The target, a bacterial four-helix bundle protein, poses a problem of mixed chemistry. Its binding site sets greasy leucine and phenylalanine side chains among arginines and lysines, so a binder must cover nonpolar surface while accommodating positive charge. The starting design, a 71-residue minibinder, lays two helices against this site.

Target sequence: MKDFRKLNVWQKAHELALEVYGATASFPRDEIYGLTSQIRRACVSIPANIAEGCGGQGDAEFGRFLQIAMGSASELEYHLILARELGFLKEEDSASLNKQVTEVKRMITVLIQRVKRLAVGSQPSTLRSQRSAVAESR

Starting binder: GPLTPAEQEARIDELEAQIAEVRRALEALLNILLYGPNITDEDEDSVNESMDVLFAEEDRLRAELAAVENQ

Predicted starting complex, target first:
């Protein structure tokens, strides 16, 4: 079982979520149940899914939750574009948050590839089992 | 020519041990990506290159294993 607090990718995703909460605090009040709510849900979902993937399951399940987190990161990326184009985000905040989302997405992509490759190769050899069965039948 | 049954079994055992060793190295490298303190982009690139080499070696060993098993 992985301790998600020790994962580099979780730490980066958590920091991103904190920055998004800070940056959205000044959004128009009319957006409390609109874009503010949507963007905050998307950014929290990233580290939450990483943490859920750490809940004592093997590499295949961890990879599945990383894929879900990647979907949330892509959703957040869209929300940041929209927030910038609506004028809700300062240029400096938009640039910083996009860098952080891009970094988190890159980290998740690499981990998905590696975790999936390792999970596939962890299955027992069926050819050794077949060879053992043939030897017993002789 | 083809290996005797005893030689075939010994070669299979040897190849499976080599595959296990490669996979332990891959798991160690993945742990660096997951938990490595203050890794730089250059460090990450180096780890990924090493993992790619080891995945290719695993593929080669598994192909050889299959060839020995199907002789």
């Amino acid at each position: 079982m992985k301790d998600f607090r020790k994962l580099n990718v979780w730490q980066k995703a958590h920091e991103l979520a904190l920055e998004v909460y800070g940056a959205t605090a000044s959004f128009p009040r009319d957006e409390i149940y609109g874009l503010t709510s949507q963007i905050r849900r998307a950014c929290v979902s990233i580290p939450a899914n990483i943490a859920e993937g750490c809940g004592g399951q093997g590499d295949a399940e961890f990879g599945r939750f990383l894929q879900i987190a990647m979907g949330s990161a892509s959703e957040l990326e869209y929300h940041l574009i929209l927030a910038r184009e609506l004028g809700f985000l300062k240029e400096e905040d938009s640039a910083s948050l996009n860098k952080q989302v891009t970094e988190v997405k890159r980290m998740i992509t690499v981990l998905i590839q590696r975790v999936k490759r390792l999970a596939v190769g962890s299955q027992p050899s069926t050819l050794r089992s077949q060879r053992s069965a043939v030897a017993e039948s002789r | 020519g083809p290996l005797t049954p005893a030689e075939q079994e010994a070669r299979i055992d040897e190849l499976e041990a080599q595959i296990a060793e490669v996979r332990r190295a891959l798991e160690a490298l993945l742990n660096i990506l997951l938990y490595g303190p203050n890794i730089t982009d250059e460090d990450e690139d180096s780890v990924n290159e090493s993992m790619d080499v080891l995945f290719a070696e695993e593929d080669r060993l598994r192909a050889e294993l299959a060839a020995v098993e199907n002789q």

None of these binders has been made or tested, and all structures and binding effects are computed. Each design is compared with the parent sequence, meaning the best one so far. Edited residues belong to the binder, and the partners they touch belong to the target.

## Design 1: Ile12→Met

Ile12, in the binder's first helix, only grazes Arg128 and Arg131. With Ile12→Met, predicted binding is equivalent, and the parent sequence stays. Methionine rests against Arg131, but this peripheral contact seems to add little.

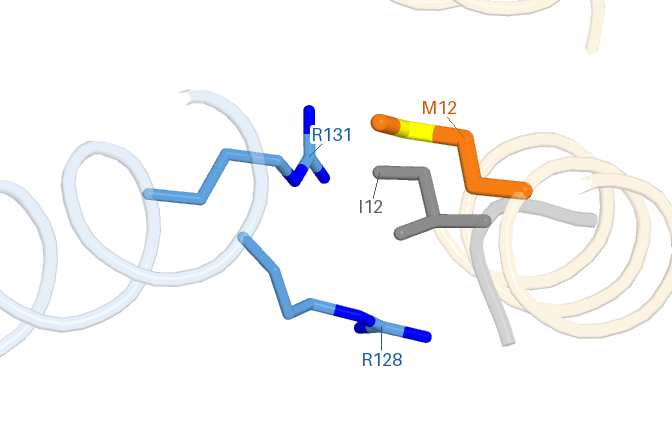
Ile12→Met near target Arg128 and Arg131, with the old side chain gray, the new one orange and target residues blue. These views use one predicted model apiece and draw its polar contacts as dashes; the discussion ignores those that don't recur across predictions.

## Design 2: Asp13→Glu

Next door, Asp13 forms a salt bridge with Arg128. Asp13→Glu is predicted to bind no differently and is not kept. The longer acid finds no stable partner, suggesting that the bridge is dispensable.

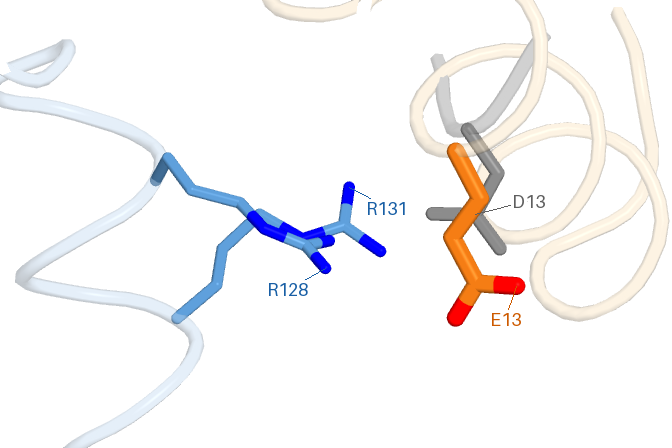
Asp13→Glu with target Arg128 and Arg131.

## Design 3: Leu26→Trp

Leu26, midway along the first helix, lies against Leu118. Leu26→Trp seems, in the model, to disfavor complex formation and is dropped. Tryptophan reaches Arg117 as well as Leu118, but binder Leu34 loses target Phe62, and binder Arg62 loses its hydrogen bond to target Gly121. The bulky ring may disturb the fit elsewhere.

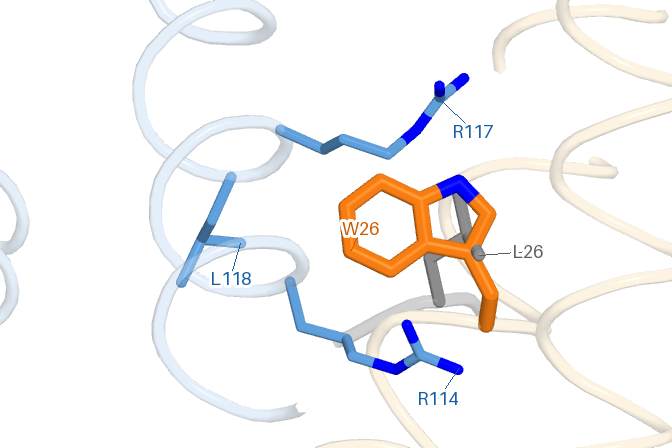
Leu26→Trp with target Arg114, Arg117 and Leu118.

## Design 4: Phe55→Pro

Phe55, in the second helix, covers Arg114, Arg117 and Leu118, and its backbone hydrogen-bonds to Arg117. Phe55→Pro sharply lowers predicted affinity and is discarded. The binder can no longer be placed reliably, probably because proline, lacking an amide hydrogen, disrupts the helix.

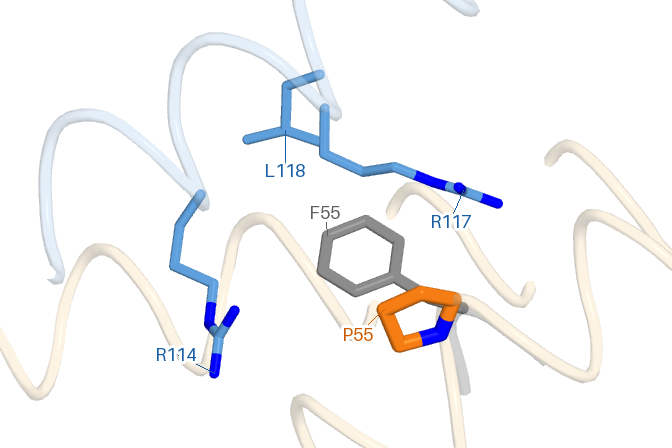
Phe55→Pro with target Arg114, Arg117 and Leu118.

## Design 5: Tyr35→Trp and Gly36→Ala

Tyr35 ends the first helix against Lys6 and Leu7, while Gly36, in the loop, makes a backbone hydrogen bond to Asn8. Together, Tyr35→Trp and Gly36→Ala give better predicted binding and become the parent sequence. Tryptophan extends the contact to Lys2, and alanine keeps the backbone bond. Broader coverage is a plausible cause, though neither edit is tried alone.

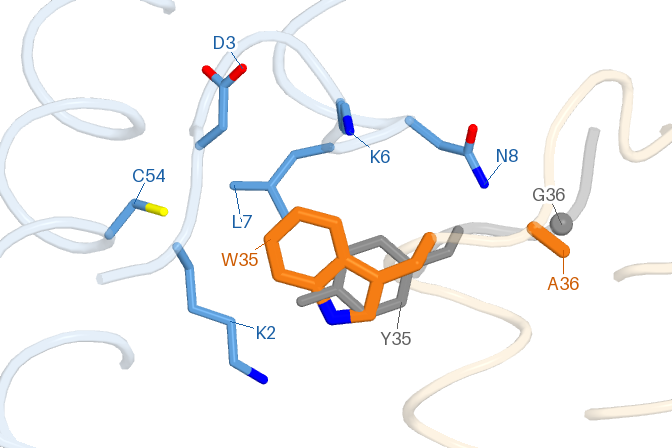
Tyr35→Trp and Gly36→Ala with target Lys2, Asp3, Lys6, Leu7, Asn8 and Cys54.

## Design 6: Glu16→Arg and Arg62→Gln

Glu16, in the first helix, pairs with Arg128, and Arg62, in the second, hydrogen-bonds to the backbone of Gly121. Glu16→Arg with Arg62→Gln is predicted to bind worse, so both are dropped. Neither new residue holds a steady contact, the binder shifts, and its Glu9 and Asp13 lose salt bridges. Charge repulsion from Arg128, the lost hydrogen bond, or both could be responsible.

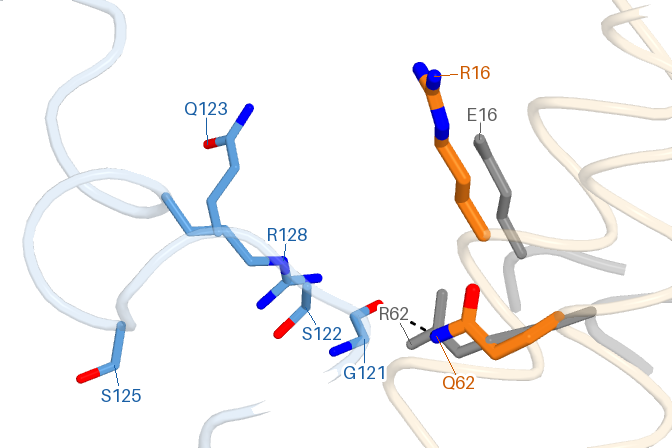
Glu16→Arg and Arg62→Gln with target Gly121, Ser122, Gln123, Ser125 and Arg128.

## Design 7: Glu27→Arg

Glu27, in the first helix, merely brushes Leu118. Glu27→Arg appears to favor the modelled complex and joins the parent sequence. Arginine forms a salt bridge with the target's Asp59, which likely explains the gain. Even a largely basic site can offer an acid to pair with.

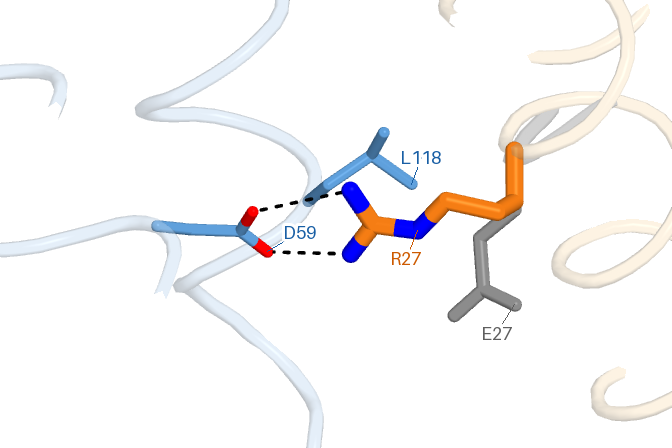
Glu27→Arg with target Asp59 and Leu118.

## Design 8: Glu69→Asp

Glu69, near the end of the second helix, hydrogen-bonds to Ser125 and touches Leu127. Glu69→Asp neither raises nor lowers predicted affinity, and glutamate stays. The shorter acid loses these contacts, so they probably contribute little.

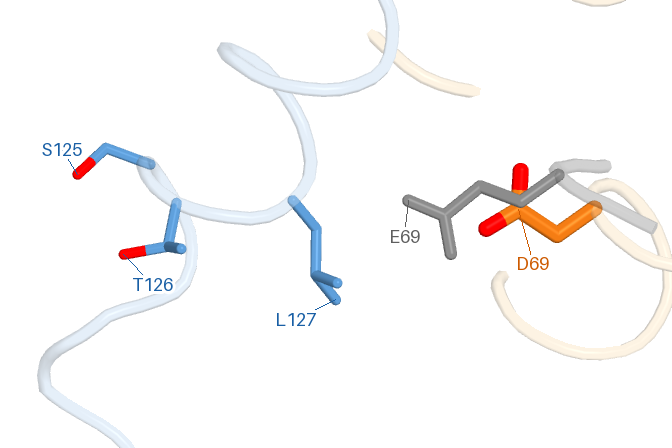
Glu69→Asp with target Ser125, Thr126 and Leu127.

## Design 9: Leu30→Val

Leu30, in the first helix, nestles against Arg114 and Leu118. Leu30→Val has worse predicted binding and is set aside. Valine touches the same partners, but binder Leu26 slips off target Leu118. A shorter, β-branched side chain probably fills the space less well and is less suited to a helix.

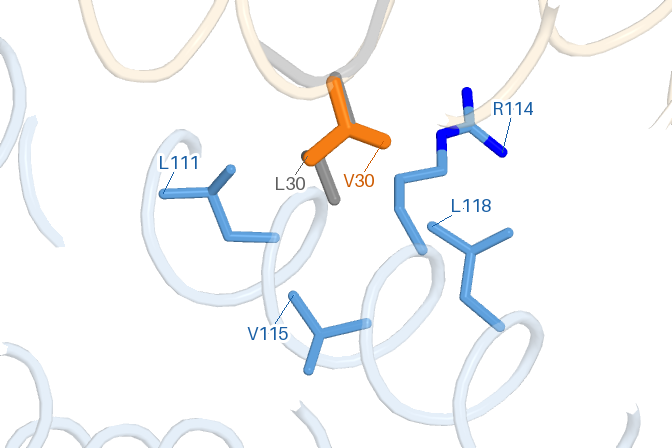
Leu30→Val with target Leu111, Arg114, Val115 and Leu118.

## Design 10: Phe55→Gln

In the current parent sequence, Phe55 lies across Arg114 and Arg117. Phe55→Gln is predicted to bind better and is carried forward. Glutamine keeps both contacts and adds hydrogen bonds to Gln113 and Arg114. Binder Arg23 gains a bond to the target's Arg117 backbone, although binder Leu26 and Leu30 leave target Leu118. The amide seems to satisfy polar groups that a phenyl ring can only cover.

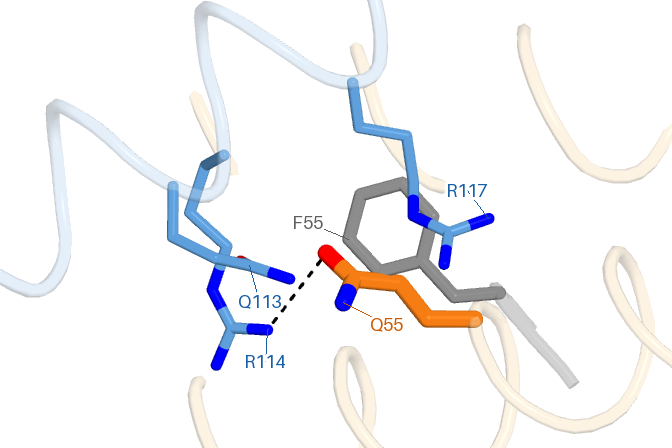
Phe55→Gln with target Gln113, Arg114 and Arg117.

## Design 11: Glu16→Gln and Asp59→Trp

Glu16 forms a salt bridge with Arg128, and the binder's own Asp59, in the second helix, forms one with Arg117. Glu16→Gln with Asp59→Trp seems to disfavor the computed complex, and neither is kept. Both replacements only skim their arginines. Lost charge pairing is the likely cost, but it cannot be assigned to either edit.

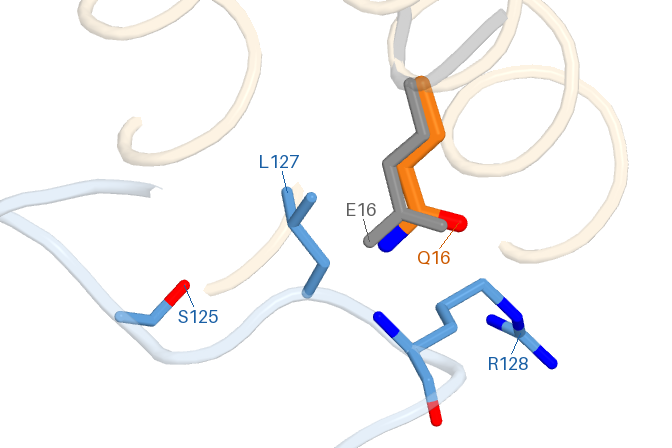
Glu16→Gln with target Ser125, Leu127 and Arg128.

## Design 12: Asp13→Asn

Asp13 still pairs with Arg128. Asp13→Asn leaves predicted affinity about level, and the parent sequence stands. Asparagine makes only glancing contact with Arg128 and Arg131, while binder Glu16 settles against target Arg128. Again the bridge from position 13 looks optional.

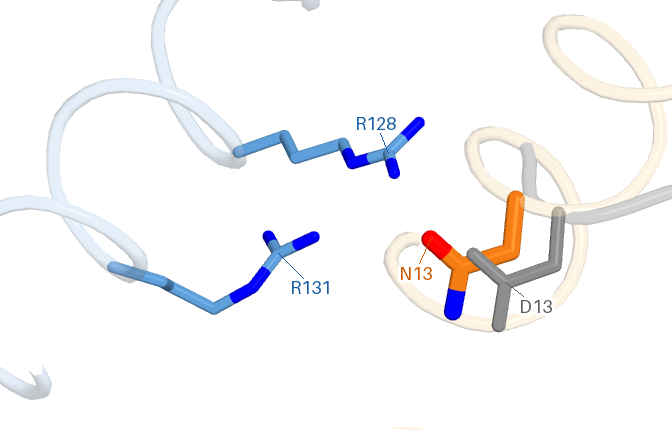
Asp13→Asn with target Arg128 and Arg131.

## Design 13: Ala36→Val

Ala36 holds Asn8 through the loop's backbone. The Ala36→Val variant is computed to bind equivalently and is not adopted. Valine keeps the hydrogen bond, as glycine and alanine do, which fits a contact made by the main chain.

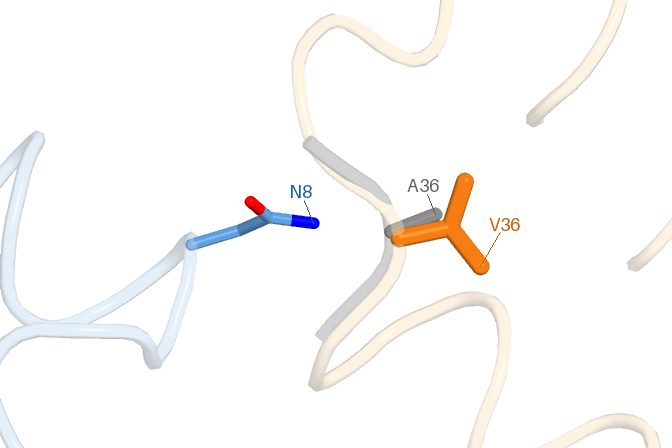
Ala36→Val with target Asn8.

## Design 14: Trp35→Tyr and Gln55→Phe

Trp35 now spreads over Lys2, Asp3, Lys6, Leu7 and Cys54, while Gln55 hydrogen-bonds to Gln113 and Arg114. Trp35→Tyr with Gln55→Phe is predicted to bind far worse and is rejected. Tyrosine reaches only Lys6 and Leu7, and phenylalanine gives up the hydrogen bonds. Design 10 suggests that position 55 explains some of the drop; the smaller ring at 35 may add to it.

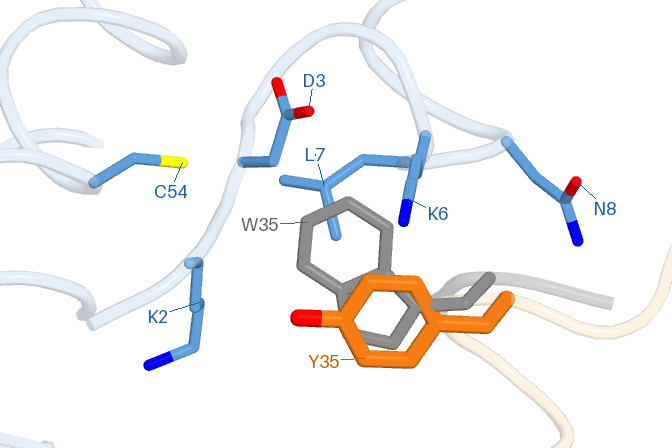
Trp35→Tyr with target Lys2, Asp3, Lys6, Leu7, Asn8 and Cys54.

## Design 15: Leu34→Ala

Leu34, late in the first helix, fits among Leu7, Phe62 and Leu111 and bonds backbone to backbone with Asn8. Leu34→Ala appears to disfavor the modelled complex, so leucine stays. Alanine retains the backbone bond but loses the nonpolar contacts, presumably leaving this greasy patch unfilled.

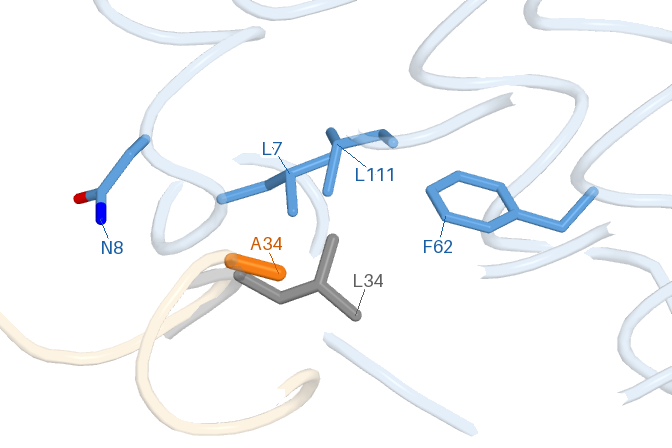
Leu34→Ala with target Leu7, Asn8, Phe62 and Leu111.

## Design 16: Leu30→Ala

Leu30 now rests on Arg114 and Val115. Leu30→Ala greatly lowers predicted affinity and is discarded. No dependable binding arrangement emerges. Since valine costs something and alanine much more, side-chain volume here probably helps seat the binder.

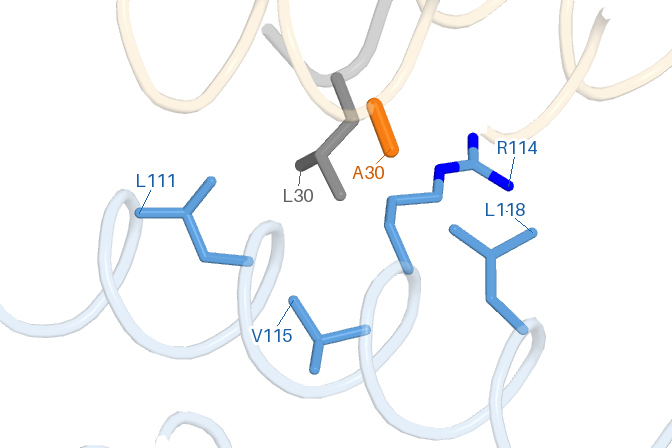
Leu30→Ala with target Leu111, Arg114, Val115 and Leu118.

## Design 17: Gln55→Tyr

Gln55 lies along Arg114 and Arg117 and hydrogen-bonds to Gln113 and Arg114. Predicted binding for Gln55→Tyr is worse, and glutamine remains. Tyrosine covers both arginines and makes a backbone bond to Arg117, but loses glutamine's hydrogen bonds. Its hydroxyl, at the far end of a rigid ring, is apparently misplaced to stand in for the amide.

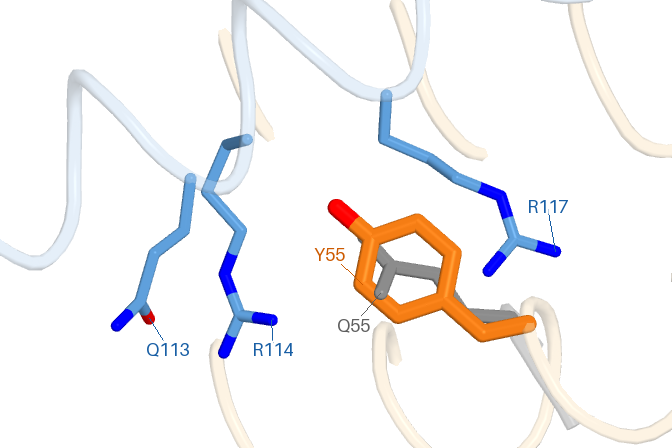
Gln55→Tyr with target Gln113, Arg114 and Arg117.

## Design 18: Leu30→Pro and Glu58→Pro

Leu30 contacts Arg114 and Val115, and Glu58, in the second helix, forms a salt bridge with Arg117. Leu30→Pro with Glu58→Pro is predicted to bind far worse and is dropped. The binder's placement becomes uncertain. A proline in each helix probably distorts the scaffold while removing useful side chains, though the two edits cannot be separated.

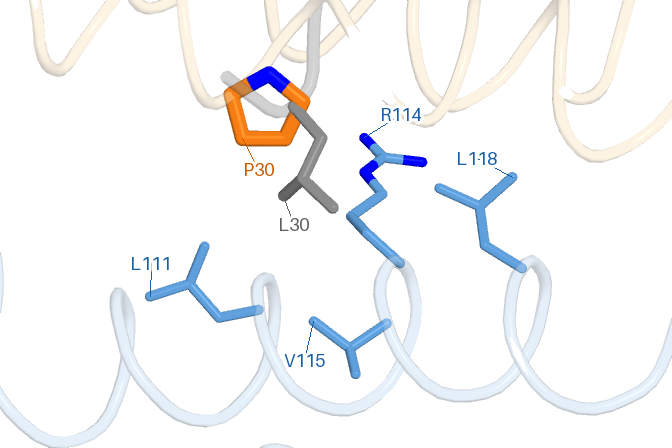
Leu30→Pro, laid onto the earlier design's pose, with target Leu111, Arg114, Val115 and Leu118.

## What the target wants

The overall best is design 10, which carries Glu27→Arg, Tyr35→Trp, Gly36→Ala and Phe55→Gln. It is predicted to bind far better than the start, with a confidently modelled interface.

Final binder: GPLTPAEQEARIDELEAQIAEVRRALRALLNILLWAPNITDEDEDSVNESMDVLQAEEDRLRAELAAVENQ

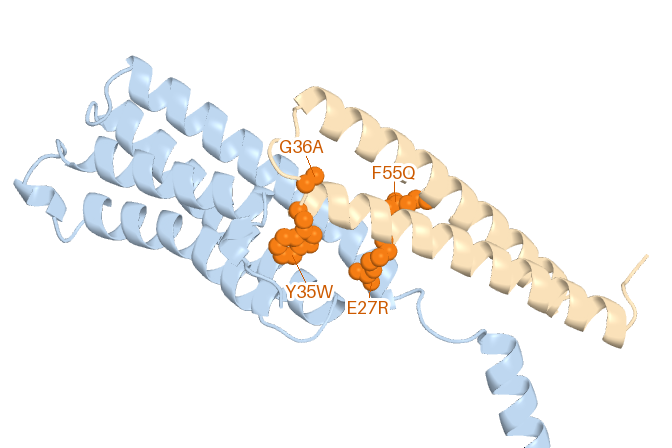
The whole final complex, with the target pale blue, the binder pale orange and side chains that differ from the start as orange spheres.

The predictions favor leucine at binder positions 30 and 34, the first against target Arg114 and Val115, the second among target Leu7, Phe62 and Leu111. They favor polar partners nearby: arginine at 27 for the target's Asp59, and glutamine at 55 for its Gln113 and Arg114. Tryptophan at 35, covering the target's N-terminal segment, is favored in combination with alanine at 36, where valine serves about as well.

Binder acids at 16, 44, 52, 58 and 59 pair with target arginines, and binder Arg62 holds the target's Gly121 backbone. These seem worth keeping, though none is tested alone. Binder positions 12, 13 and 69 tolerate the edits tried. The predictions disfavor shrinking Leu30 or Leu34, putting tryptophan at 26, replacing Gln55 with an aromatic ring, and placing proline within either helix.